Engineer: What surface does this minibinder cover on its target, a bacterial CSD domain-containing protein?
Target sequence: MPTGRVKWFDPKKGYGFIIGEQGQDVFVHYSSIEGEGFRALKDGEVVSYDLVKGEKGDQARNVRRQPPGPQDSTAGSGDAGAGLSSPSS
Starting binder: SEIERQQRAADAYRAILQRNRDRMLPNMKVIFDLMVADQKQLNRAVERLRRRFARGEVSSGEARRRAERLLRDLRQLVKNYARLLQMFIERLQ

Computed backbone of the complex, before any changes:
């Protein structure tokens, strides 16, 4: 399973880019982020994903946050602060 | 005004990116087109707010709050254009 690092992600617009291990730019849309609740990524976050190649270029599917540690974990569920907040629209 | 400064910055980035659109990776073209659509929506919202304020349809307090939200959105758009331009430049190397 490919891994990469979030280059940038706009949580309000729900899109951004992952930089893959070979330096490729991979498009990510919020609908491709796994998990419950608000689907957003934080700049610099390590993720795993399925790479889809197509006429609209490289896209990520099934994007999952990859810990090298529990930086998004806290006592209790779902209240890790950084980068997971939902913007209102 | 600060909104006008951000609109000019967005226009400048968009013009550079538009001139080079046919040389972008396909996924960059998709994102650029979304940013252009977002800019058009934001510009219309700014004009609508100005008209409603001039007509007395919103209070000065509400107008200020809406203008602050629009300014934040414009600043983010300019940042996103700059990010995309940087990605394009990196691909030229």

Analyst: Its second and third helices lie across a face of strands with exposed aromatic side chains, bordered by charged residues and loops. Every structure and binding verdict here comes from a computed interface, not a measurement.

Engineer: What does the first trial, N80→R in the binder's third helix, do?

Analyst: It is predicted to impair binding. N80 hydrogen-bonds to target D10, while arginine forms a salt bridge there and touches target K13. Binder L34 and D38 lose packing against target Y15 and K13, so the longer side chain may disturb the surrounding fit.

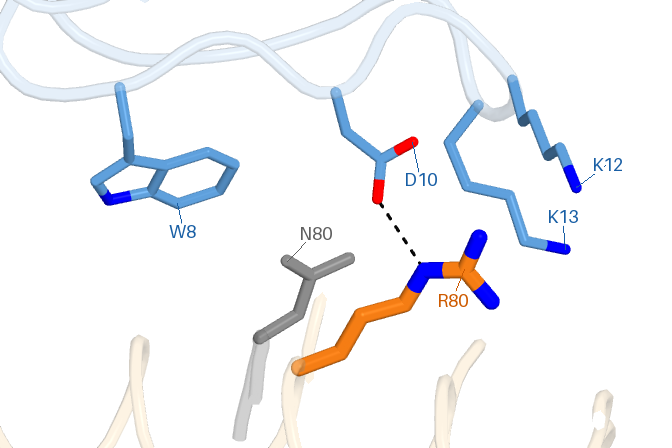
N80→R near target W8, D10, K12 and K13, with the old side chain gray, the new one orange and target residues blue. Dashes in these pictures mark polar contacts in a single prediction; the text follows the consensus of the predictions, so the two can differ.

Engineer: And N80→M together with D38→N in the second helix?

Analyst: The pair is predicted to be strongly deleterious, and no reliable pose emerges. It removes both D38's charge, which pairs with target K13, and the amide that bonds to target D10. Either loss could be responsible.

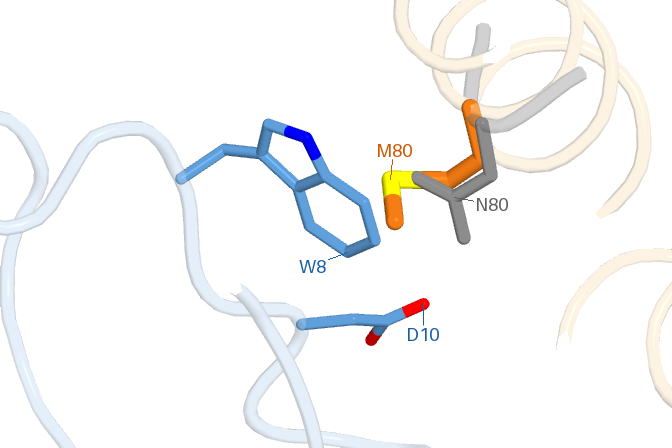
N80→M beside target W8 and D10.

Engineer: What about V30→Y, in the second helix?

Analyst: This is predicted to improve binding. Valine touches only target K56, whereas tyrosine also reaches target F27, probably covering more of that exposed ring. The design with Y30 becomes the running best.

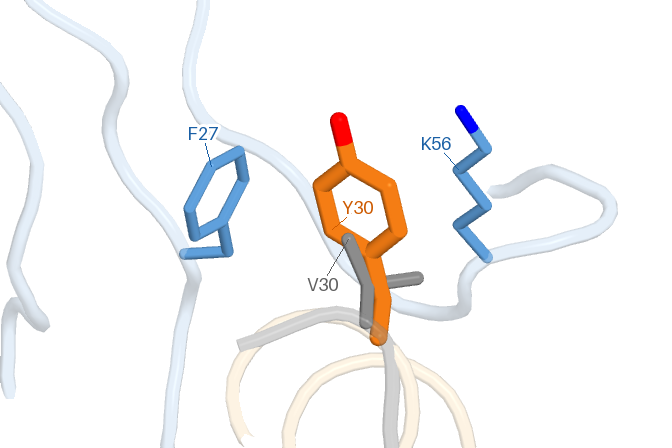
V30→Y beside target F27 and K56.

Engineer: How does N80→F compare with that running best?

Analyst: It is predicted to bind far worse. The ring lies against target W8 and D10 but cannot replace asparagine's hydrogen bond, and binder Q76 bonding to D10 instead doesn't compensate. The position seems to suit a compact polar group.

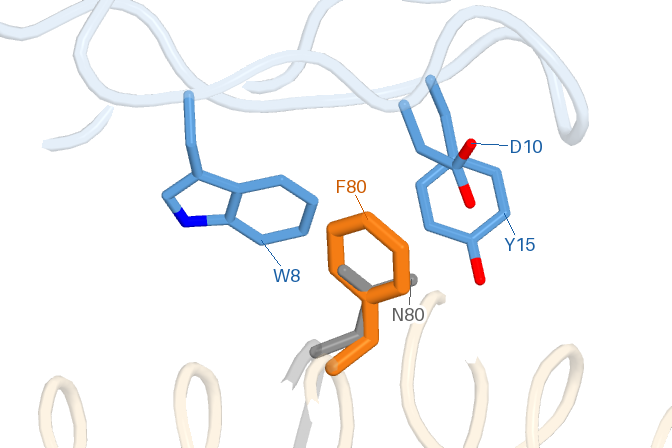
N80→F among target W8, D10 and Y15.

Engineer: What happens with R91→Y, near the end of the third helix?

Analyst: The replacement is predicted to impair binding severely. Arginine only grazes target D25, tyrosine makes no lasting contact, and binder M28 loses its packing on D25. Losing a positive charge near that aspartate may matter, but the contacts don't explain so large a drop.

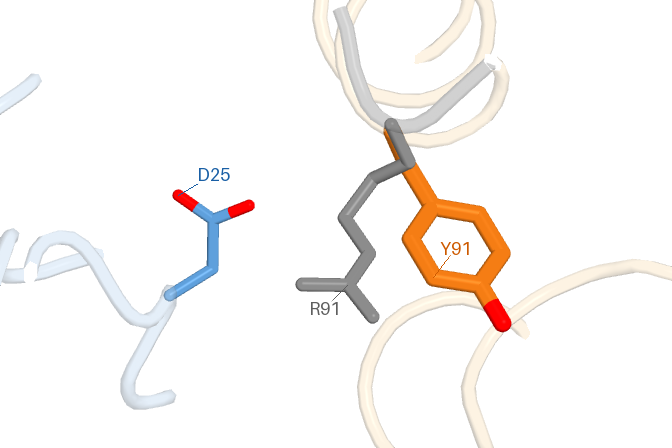
R91→Y near target D25.

Engineer: And Q76→R, earlier in that helix?

Analyst: It is predicted to be neutral. Glutamine rests against target D10, and arginine adds a salt bridge to it and contact with target K12. The nearby lysine's like charge may offset the gain. Q76 stays.

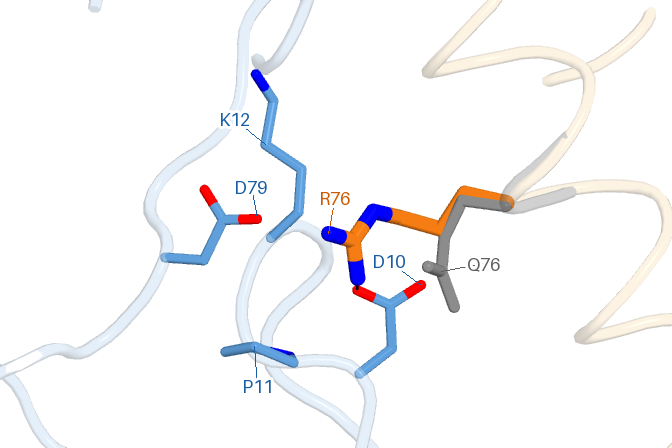
Q76→R near target D10, P11 and K12, with the old binder laid onto the new pose.

Engineer: What does Y30→M do?

Analyst: Predicted binding is about the same. Methionine touches target F27 and K56 just as tyrosine does, suggesting that reach and nonpolar surface matter more than a ring. The running best keeps Y30.

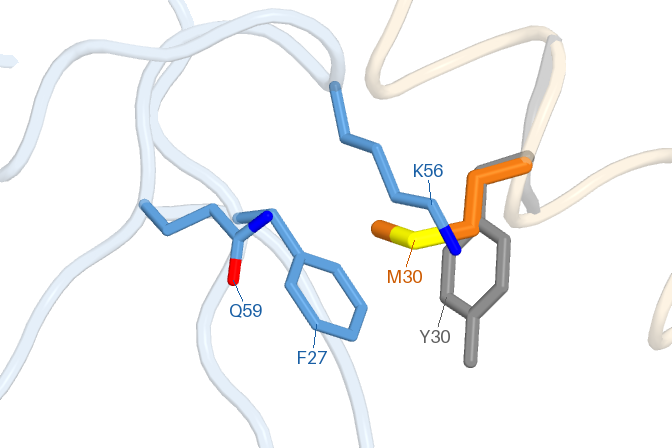
Y30→M beside target F27, K56 and Q59.

Engineer: How about M28→Y with F32→S, both in the second helix?

Analyst: Together they are predicted to be neutral, and neither is kept. Y28 retains methionine's contact with target D25, adds a hydrogen bond to it and reaches target F17, while binder N27 loses touch with target F27. Neither residue at 32 steadily contacts the target.

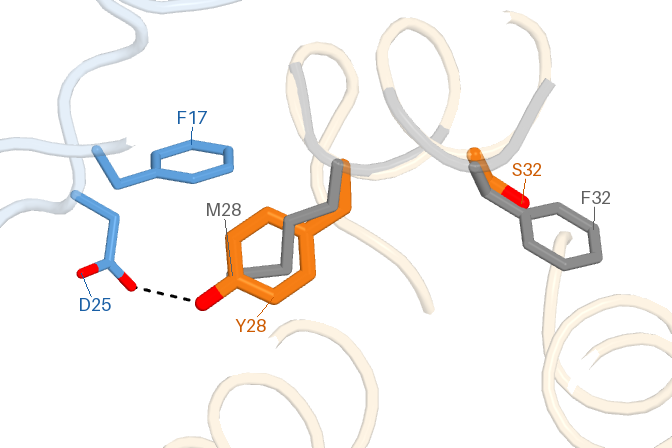
M28→Y and F32→S, with target F17 and D25.

Engineer: What comes of D38→L alone?

Analyst: This design is predicted to bind much worse. Leucine can lie against target K13 but cannot form aspartate's salt bridge. That points to the negative charge being important, consistent with the earlier pair containing D38→N.

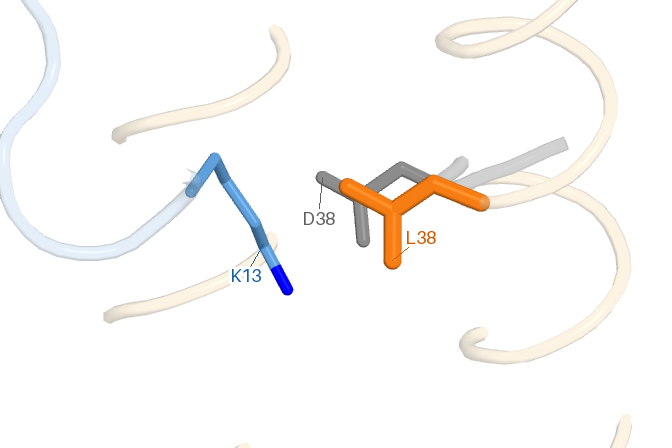
D38→L beside target K13.

Engineer: And P26→K in the second helix with M87→I in the third?

Analyst: They are predicted to impair binding greatly, leaving no dependable pose. P26 normally rests on the target's loop at K56 and G57, while M87 spans target K7, W8, F17 and D25. Lysine might repel K56, and branched isoleucine might lack methionine's reach, but this trial cannot separate them.

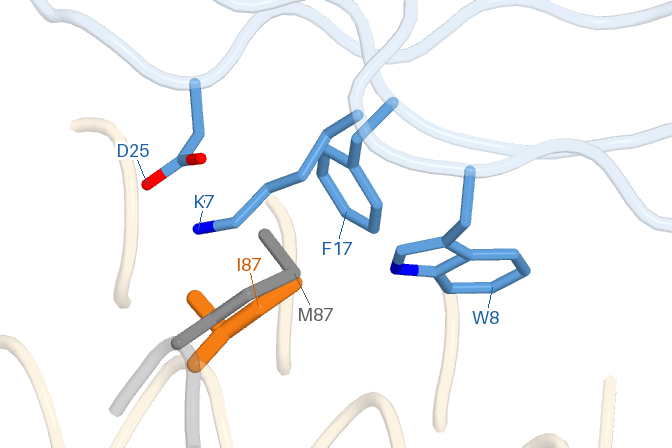
M87→I among target K7, W8, F17 and D25.

Engineer: What about P26→A by itself?

Analyst: It is predicted to be highly deleterious, again without a trustworthy pose. Alanine adds no charge or bulk, so losing proline appears sufficient. Its ring may both fit against target K56 and G57 and hold the binder's local backbone in shape.

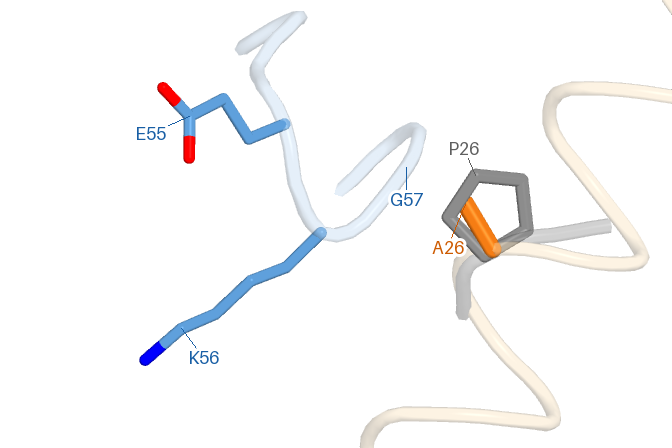
P26→A beside target E55, K56 and G57.

Engineer: How do N27→D and L34→F, both in the second helix, fare?

Analyst: The design is predicted to bind far worse, and its placement is uncertain. N27 packs against target F17 and F27 and hydrogen-bonds to the backbone of target D25, K56 and D58. Aspartate loses the side-chain donor and brings negative charge near acidic residues. L34 has no stable contact in the running best, but a bulky ring there could also contribute.

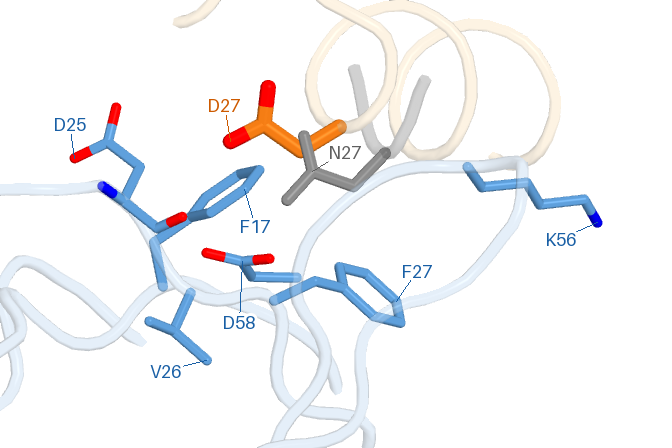
N27→D among target F17, D25, F27, K56 and D58.

Engineer: And Y30→R with M35→F, in the same helix?

Analyst: A large loss of binding is predicted. R30 keeps target F27 but loses K56, perhaps through charge repulsion. F35 packs against target Y15, where methionine only brushes W8 and Y15. Binder P26 loses target G57, and N27 and M28 lose contacts with target D25. Neither replacement can be singled out.

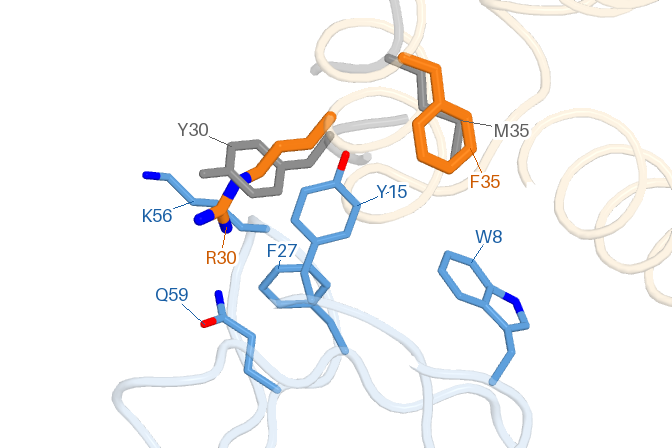
Y30→R and M35→F, with target W8, Y15, F27 and K56.

Engineer: What about P26→T with D73→S in the third helix?

Analyst: This pair is predicted to be very deleterious, with no convincing pose. Proline's fit against the target loop goes, as does D73's salt bridge to target K12. Given P26→A, losing proline could suffice, so D73's importance remains unclear.

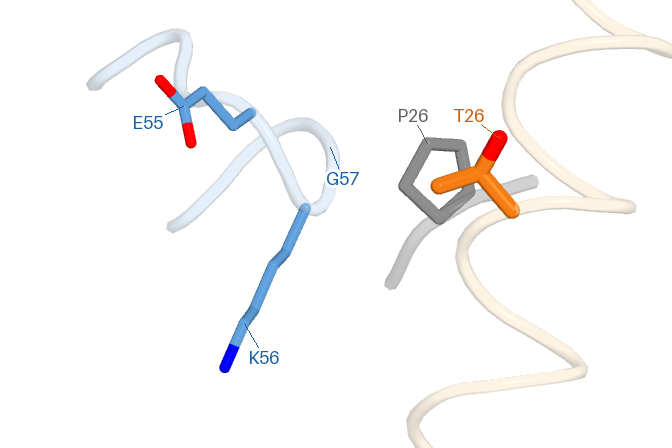
P26→T beside target E55, K56 and G57.

Engineer: What do I31→M and M35→L do in the second helix?

Analyst: They are predicted to be beneficial, and both enter the running best. M31 keeps isoleucine's contacts with target Y15, F17 and F27 and extends to W8 and G16. L35 settles against Y15, which methionine only brushes. Binder L34 now meets target F27, D38 hydrogen-bonds to Y15, and N27 trades F27 for G57. The pair seems to fit the aromatic face more closely, though the credit cannot be divided.

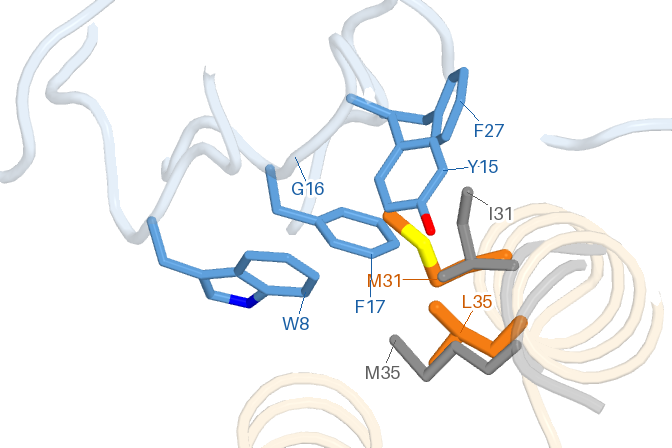
I31→M and M35→L against target W8, Y15, G16, F17 and F27.

Engineer: And M31→V from there?

Analyst: It is predicted to be neutral, so M31 stays. Valine keeps target Y15, F17 and F27 but misses W8 and G16, and the new packing of binder N27, L34 and L35 disappears. Those extra contacts therefore seem dispensable, and they don't fully explain the previous gain.

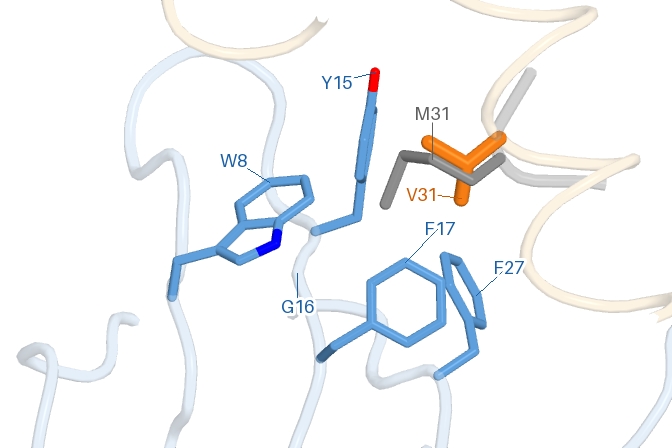
M31→V against target W8, Y15, G16, F17 and F27.

Engineer: Which design is best overall?

Analyst: The one carrying V30→Y, I31→M and M35→L. It has a confidently modelled interface and is predicted to bind far better than the start.
Final binder: SEIERQQRAADAYRAILQRNRDRMLPNMKYMFDLLVADQKQLNRAVERLRRRFARGEVSSGEARRRAERLLRDLRQLVKNYARLLQMFIERLQ

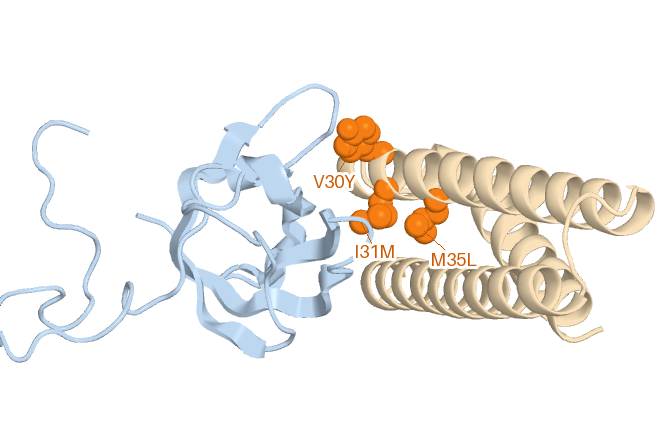
The final complex, with the target pale blue, the binder pale orange and the side chains that differ from the start as orange spheres.

Engineer: So what does this target want from a binder?

Analyst: The predictions favor nonpolar cover for its aromatic face of W8, Y15, F17 and F27. On the binder, that means tyrosine or methionine at 30, reaching both target F27 and K56, and methionine or valine at 31 with leucine at 35. M87 covers the W8 side, though it is never replaced alone.

Around that core, they favor proline at 26 against the target's K56 loop, aspartate at 38 for target K13, asparagine at 80 for target D10, and keeping R91. N27's backbone bonds also look worth preserving, on less direct evidence. Binder D73, R83 and E90 pair with target K12, D43 and K7, but their individual value is untested.

Avoid losing the proline, removing the charge at 38 or putting bulky side chains at 80. An added salt bridge or hydrogen bond at the edge does not by itself mean better predicted binding.